# Shaping a minibinder against a UPF0235 protein

The starting design is a 91-residue minibinder with three main helices, and modelling finds no reliable way to seat it on its target, UPF0235 protein KDI89_13825 from Gammaproteobacteria.

Target sequence: MSDVCRHDGADLILELHVQPKASRDEFCGRHGDRLKLRITAPPVDGKANAHVRAFLAKAFGVPKRDVVIEKGDTSRDKRIRIRAPKKRPVALSDFLVTFP

Starting design: SEELSEEEFERIVADGDMSVLFEAQDFLRRRGIVVNLASYEDMKILASYFPEVMEIARDYFRREYGREFDPERLERFFRKELRERLEWVSQ

Predicted starting complex, target first:
């Protein structure tokens, strides 16, 4: 069972560990009970969340409003809901169930 | 009134600024130019396409908010944002 990446109906739930101040935006695979995401955001609180939402929206082919931080608004450990994703990032093919 | 305070304008536009930069990356990639947003040299290249970034910003915010924002206020915002990111990545 993929505990870091799971379906909830048409939606996808991601359990992330977010690392800001990275050299590039990238998914880094499983680390513990979370999926590691590195982002090129400066270490400024509001900017990290906006960056994560924008990156995931692009990666899954949805508007940013369909990327919801359900838990961890002020934490590097975040639960993210992606509403009805339209595409699958290649880097996550080992973790994701099939999409249309 | 439909007029936005400077604070409200900046809050709304700051929420979408990274989406605009990602779309600018895509624009440049289609032209054979790969930009890493954490690279000073690459960010200078992206900034040299400021008119295209502003076209992308206007289109993005029109799509997301269903209205045209003041082009001069958007331009001031994005000049500041690009300058600040350049300063950040140069450290």
């Amino acid at each position: 069972m993929s505990d870091v990446c799971r379906h909830d109906g048409a939606d996808l739930i991601l359990e992330l560990h977010v690392q800001p101040k990275a050299s590039r935006d990238e998914f880094c695979g499983r680390h513990g009970d979370r999926l590691k995401l590195r982002i090129t955001a400066p270490p400024v609180d509001g900017k990290a969340n906006a960056h994560v939402r924008a990156f995931l929206a692009k990666a899954f082919g949805v508007p940013k409003r369909d990327v919801v931080i359900e838990k961890g608004d002020t934490s590097r450990d975040k639960r993210i809901r992606i509403r009805a994703p339209k595409k699958r990032p290649v880097a996550l093919s080992d973790f994701l169930v099939t999409f249309p | 009134s439909e007029e936005l305070s400077e604070e409200e304008f900046e809050r709304i536009v700051a929420d979408g600024d990274m989406s605009v930069l990602f779309e600018a990356q895509d624009f440049l990639r289609r032209r054979g130019i790969v930009v890493n947003l954490a690279s000073y040299e690459d960010m200078k290249i992206l900034a040299s396409y400021f008119p295209e970034v502003m076209e992308i910003a206007r289109d993005y915010f029109r799509r997301e908010y269903g209205r045209e924002f003041d082009p001069e206020r958007l331009e001031r915002f994005f000049r500041k944002e690009l300058r600040e990111r350049l300063e950040w990545v140069s450290q």

All complexes here are modelled, and the binding outcomes drawn from them are predictions, not measurements. Each variant is made from and compared with the template, the best design so far. Target residues are labelled as such; all others belong to the binder.

## The helical surfaces

What do F22I in helix 1 and R85V in helix 3 do together? Without a settled pose, neither original residue has known partners.

Result: The variant ranks worse. It also lacks a reliable pose, so contacts cannot explain the drop.

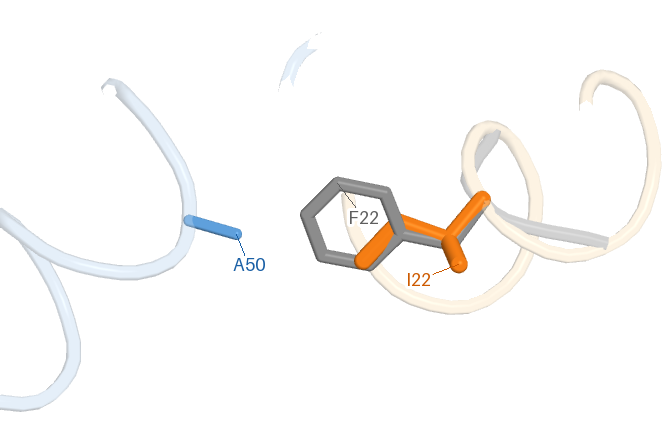
F22I near target A50, with the old binder laid onto the new pose, the old side chain gray, the new one orange and the target residue blue. In every panel, a dashed line is a polar contact in that particular model; the text counts only contacts that most of the models share.

What if tyrosine replaces aromatic residues in helices 1 and 3, through F22Y and W88Y?

Result: Computed binding goes down. Placement stays uncertain, and this pair alone cannot show which edit is responsible.

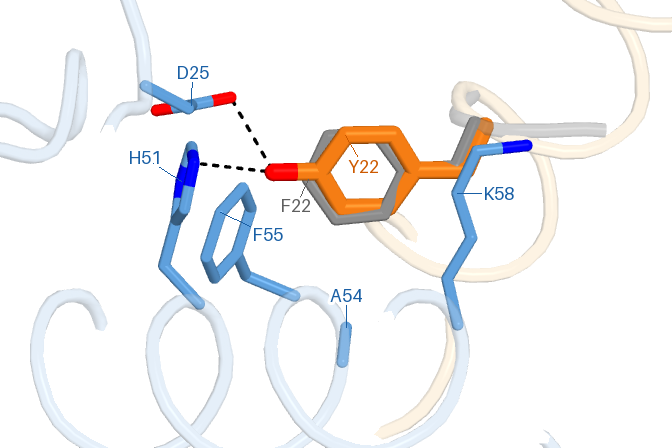
F22Y with target D25, H51, A54, F55 and K58.

How does F22Y, which adds only a hydroxyl to the ring, fare alone?

Result: It underperforms in silico. The hydroxyl is unfavorable in this background, with no dependable pose to show why.

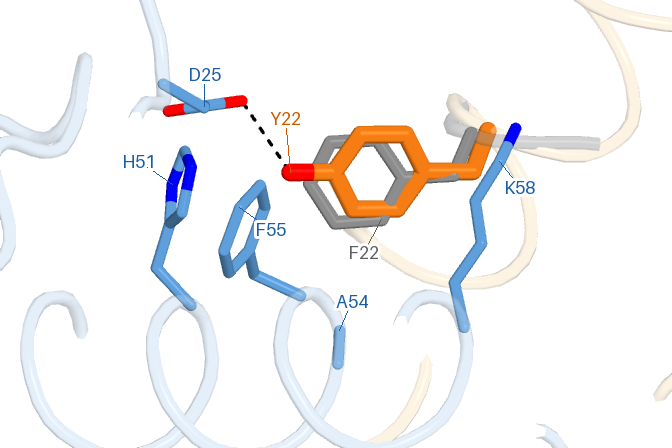
F22Y beside target D25, H51, A54, F55 and K58.

What follows from E64Q, which removes a negative charge from helix 2?

Result: The modelled interaction gets weaker. The binder's position remains unresolved, as does the cause.

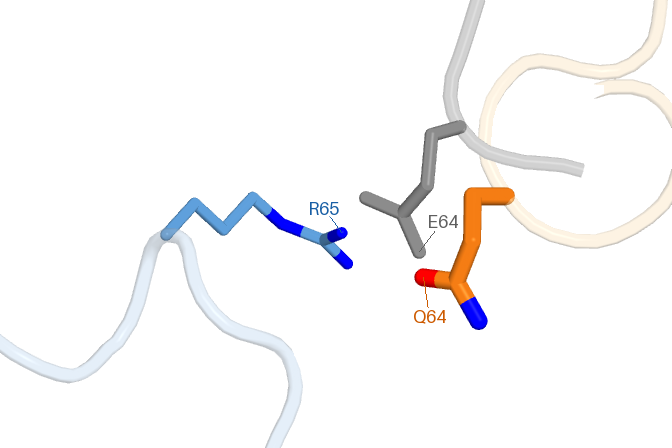
E64Q with target R65.

What does W88Y do alone, putting a smaller aromatic ring on helix 3?

Result: The ranking is about level, and the template stays. Tyrosine seems tolerated, though no clear pose emerges.

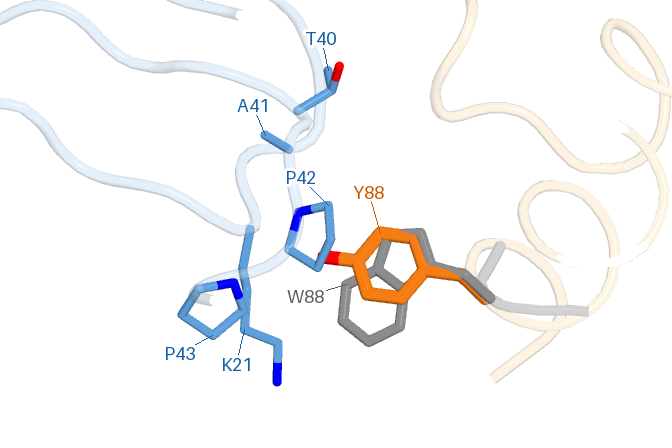
W88Y with target K21, T40, A41, P42 and P43.

How does helix 1 respond to M18Q and D26K, which make one side chain polar and reverse another's charge?

Result: The variant is predicted to bind more weakly. No trustworthy contacts are available to explain it.

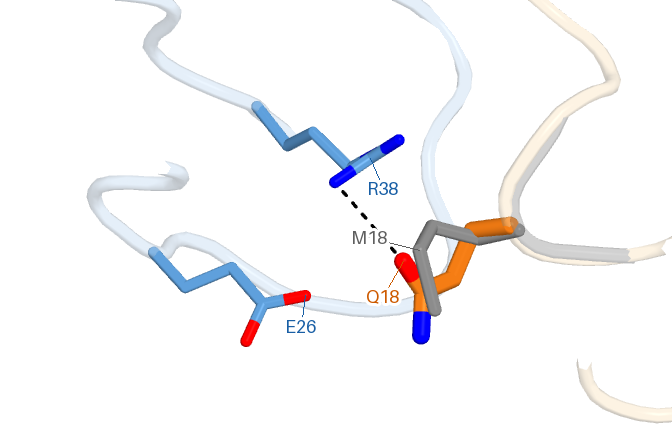
M18Q near target E26 and R38, with the old binder laid onto the new pose.

## The loop and nearby helices

What happens when A38G removes a methyl group from a binder loop? A38 has no assignable contacts.

Result: The variant ranks far better and becomes the template. A well-defined pose appears, with a hydrogen bond between the backbones of G38 and target S23. Glycine's small size and flexibility may let the two loops approach each other.

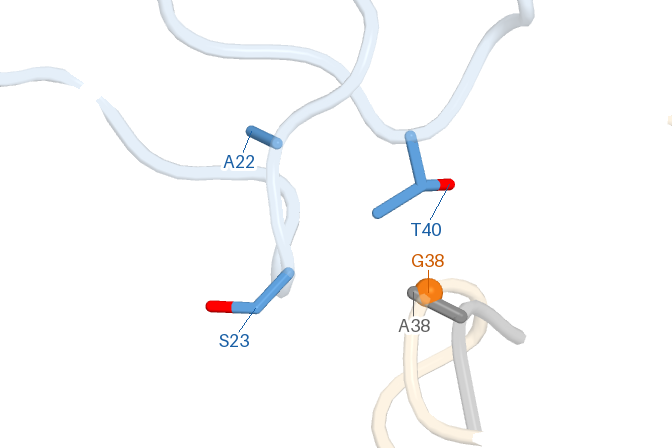
A38G with target A22, S23 and T40.

What comes of D17A in helix 1 with V89L in helix 3? Neither original residue touches the target consistently.

Result: Computed binding goes up, and both edits are carried forward. Neither new side chain makes lasting contact, but D15 gains a salt bridge to target R53. The benefit is probably indirect and cannot be assigned to either edit.

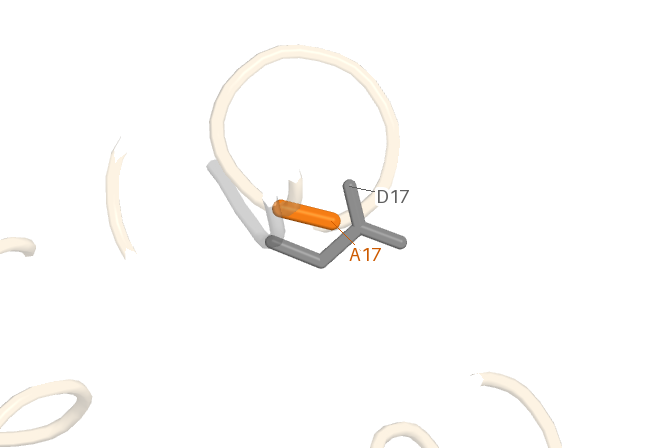
D17A, with no target residue close enough to be drawn.

## Helix 3 and the target's proline loop

What is the effect of W88S? The tryptophan rests against target K21, T40, A41 and P42.

Result: The modelled interaction gets much weaker. Serine only grazes target P42, and hydrogen bonds from G38 to target S23 and from R85 to the backbone of target T40 disappear, although N36 gains one to the backbone of target S23. This surface probably needs a broad ring to cover it.

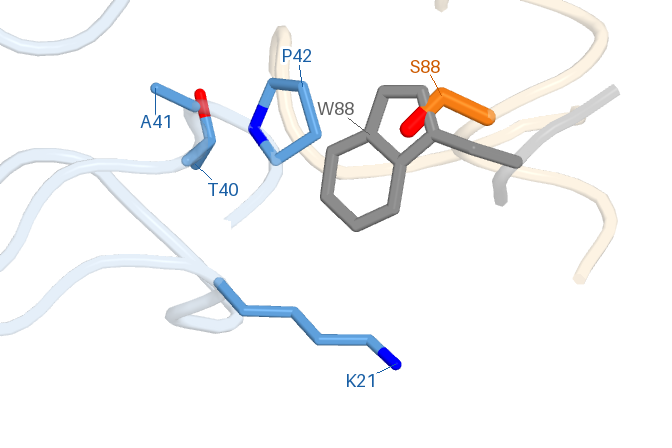
W88S with target K21, T40, A41 and P42.

How does E84W fare on the same helix? E84 has no stable target partner in this template.

Result: It ranks worse. The new ring lies against target P42 and K47, while W88 loses its packing against target T40. Added bulk may disturb W88, or losing an acid near a lysine may outweigh the new contact.

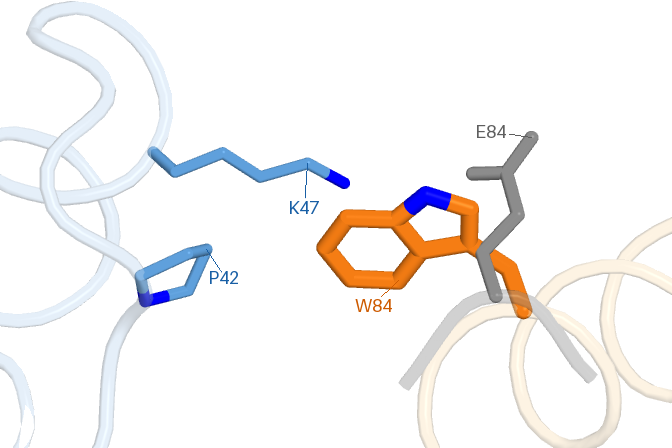
E84W with target P42 and K47.

## Across helices 1 and 3

What do E10R and F22Y in helix 1 do alongside E87R in helix 3? Neither glutamate has a regular target partner, while F22 sits against target D25, H51, A54, F55 and K58.

Result: This variant outperforms the template in silico and replaces it. Y22 hydrogen-bonds to target D25 and H51 and keeps the remaining packing; the arginines make no persistent contact. E84 gains a salt bridge to target K47, N36 replaces G38 in bonding to the backbone of target S23, and W88 trades packing on target T40 for a hydrogen bond to its backbone.

The hydroxyl suits its polar neighbors, but F22Y alone hurts the starting design. Any benefit may depend on an established pose or on the accompanying edits.

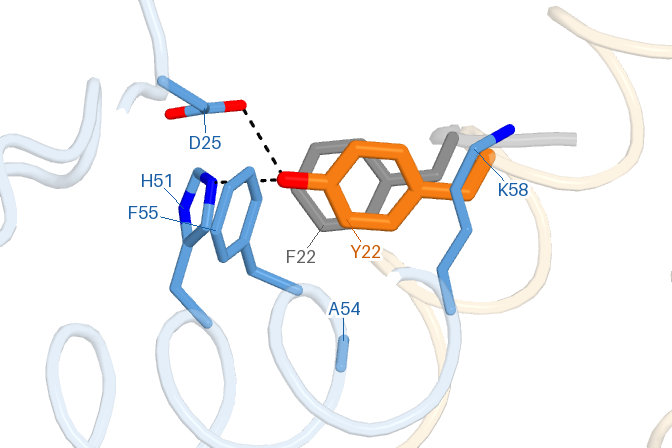
F22Y among target D25, H51, A54, F55 and K58.

What if S19Q and E84Q put glutamine on both helices? S19 brushes target A54 and K64, and E84 pairs with target K47.

Result: Computed binding falls sharply. Q19 packs against target A54, but Q84 hardly reaches target K47, and W88 loses its hydrogen bond to target T40. The missing salt bridge is a plausible cause, though S19Q may contribute.

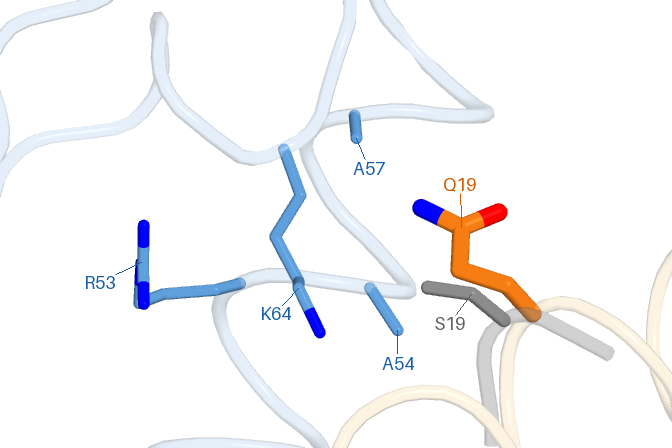
S19Q with target R53, A54, A57 and K64.

How do D15E, G38H and W88I act together? D15 forms salt bridges with target R53 and K64, G38 lightly touches target S23 and T40, and W88 covers target K21 and A41 through P43.

Result: The variant ranks far worse and has no reliable pose. A longer acid, a crowded loop or the missing ring could each be responsible.

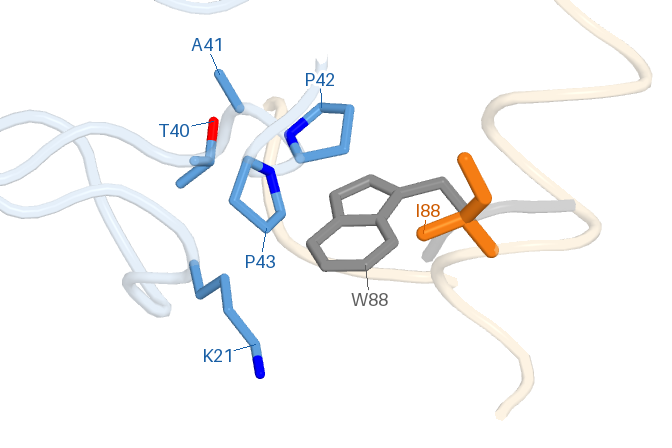
W88I near target K21 and T40 through P43, with the variant laid onto the template's pose.

What does W88Y do in the present template? Besides covering the target's proline loop, W88 hydrogen-bonds to the backbone of target T40.

Result: Computed binding is essentially unchanged, and W88 stays. Y88 packs against target A41 and P42 and bonds to the backbone of target A41, while R85 loses its bond to the backbone of target T40. Another aromatic hydrogen-bond donor apparently serves about as well.

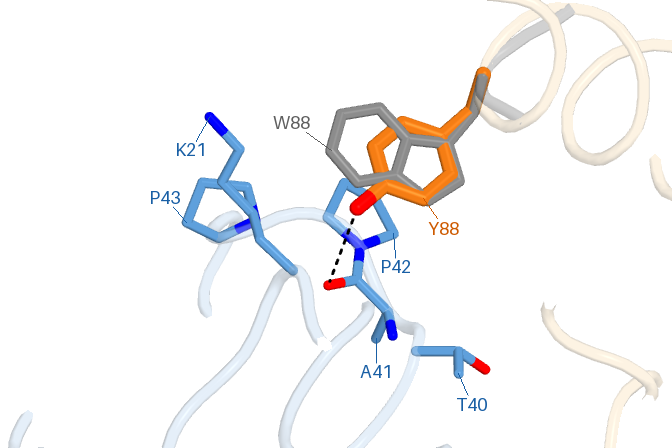
W88Y beside target K21 and T40 through P43.

What follows when G16E and S19W enlarge two small residues in helix 1? Both originals skim target K64, and S19 also skims target A54.

Result: The variant is predicted to bind far more weakly. E16 forms a salt bridge with target K64, and W19 lies against target A54, A57, K58 and K64. Meanwhile W88 swaps its hydrogen bond to target T40 for packing and leaves target P43. Bulk here may shift the whole binder, offsetting the local gains.

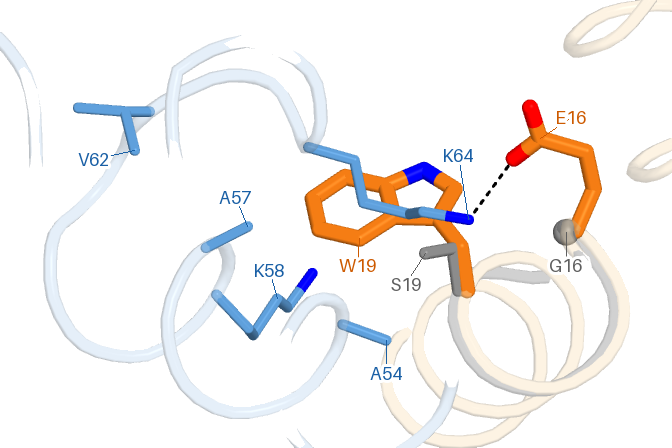
S19W and G16E with target A54, A57, K58, V62 and K64.

What about N36S in the loop with R85Y and W88Y? N36 hydrogen-bonds to the backbone of target S23, while R85 and W88 both bond to target T40.

Result: The variant underperforms badly in silico, and its placement becomes uncertain. Since W88Y alone is tolerated, N36S, R85Y or the combination is the likelier cause.

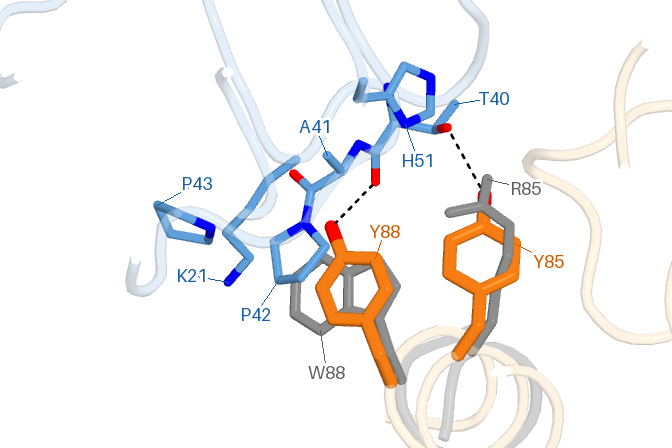
W88Y and R85Y with target K21, T40 through P43, and H51.

## Along the target's helix and the loop beyond

Does side-chain length matter in E64D, on helix 2? E64 makes a salt bridge with target R65.

Result: The modelled interaction holds about steady, and the template is kept. The shorter acid loses the bridge, and W88's contacts rearrange, suggesting that this charge pair contributes little.

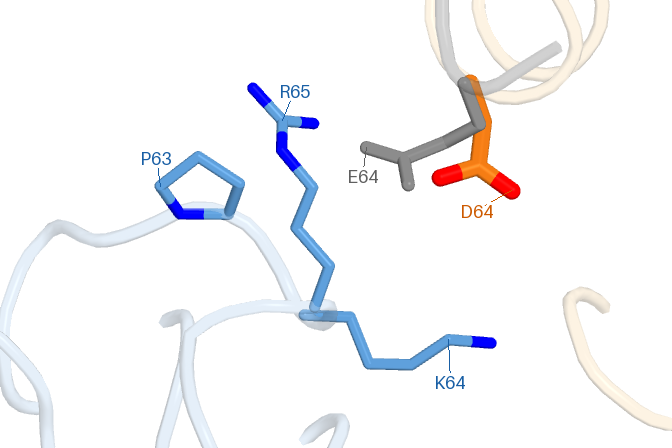
E64D with target P63, K64 and R65.

What happens with Y22Q, which keeps a polar tip but removes the ring? Y22 bonds to target D25 and H51 and rests on target A54, F55 and K58.

Result: Computed binding drops steeply, and the pose is no longer well defined. Glutamine can form hydrogen bonds, so the ring's shape and packing are probably what is missing.

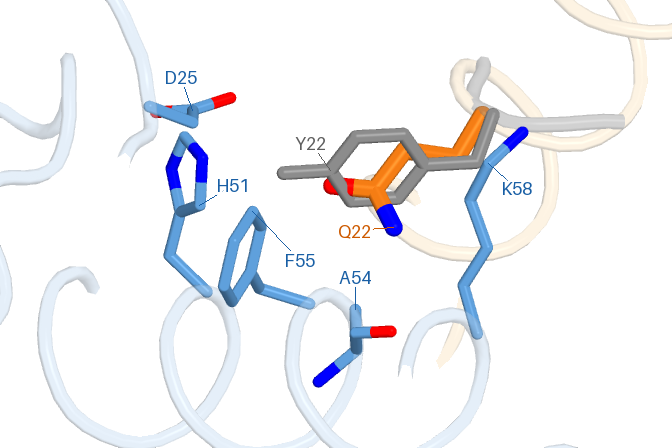
Y22Q near target D25, H51, A54, F55 and K58, with the variant laid onto the template's pose.

How do the hydrophobic replacements D26L and E84V fare? D26, in helix 1, forms a salt bridge with target K58, and E84 forms one with target K47.

Result: The variant ranks far worse and cannot be placed reliably. Losing acids opposite these lysines is a likely reason, though the edits' shares cannot be separated.

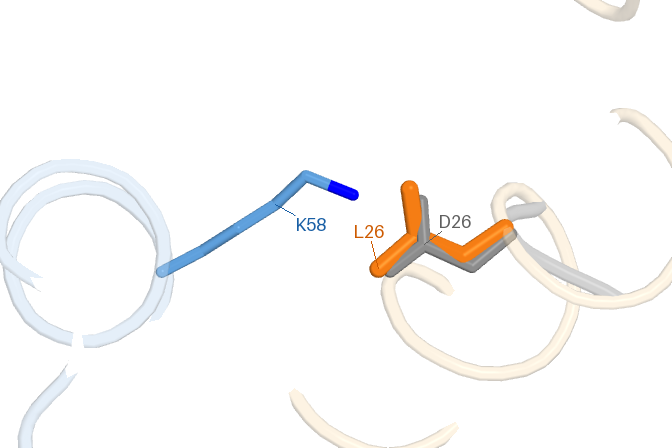
D26L near target K58, with the variant laid onto the template's pose.

## The whole interface

The best design carries E10R, D17A, F22Y, A38G, E87R and V89L. It ranks far better than the start and has a confidently predicted interface.

Best design: SEELSEEEFRRIVADGAMSVLYEAQDFLRRRGIVVNLGSYEDMKILASYFPEVMEIARDYFRREYGREFDPERLERFFRKELRERLRWLSQ

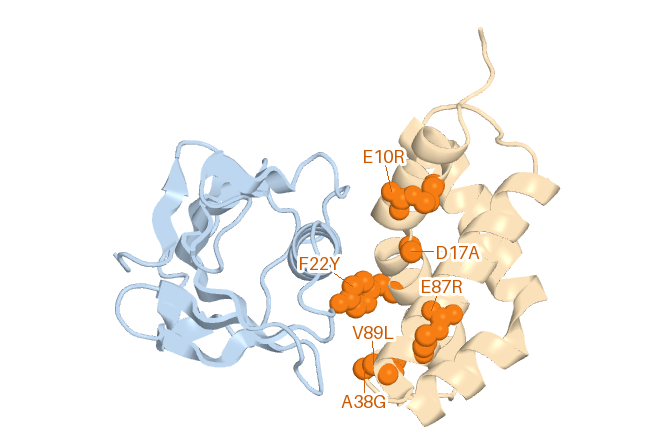
The final complex, with the target pale blue, the binder pale orange and side chains that differ from the start as orange spheres.

The predictions favor aromatic anchors at binder positions 22 and 88. Once the binder is seated, tyrosine at 22 packs against the target's helix and hydrogen-bonds to target D25 and H51, with M18 also resting on that histidine. Tryptophan or tyrosine at 88 covers the target's proline loop. Glycine is favored at loop position 38, the only single edit to give a large predicted gain, while N36 and R85 supply hydrogen bonds to target S23 and T40, respectively.

Around these anchors, the models favor acids facing the target's basic residues: D15 for target R53 and K64, D26 for target K58, and E81 and E84 for target K47. Support comes mostly from modelled contacts and combined edits, and the bridge from E64 to target R65 appears dispensable.

The predictions argue against removing either aromatic ring or replacing E84 with an uncharged residue. Less certainly, they also disfavor enlarging positions 16 and 19 or replacing N36 and R85. Extra contacts alone do not ensure tighter predicted binding.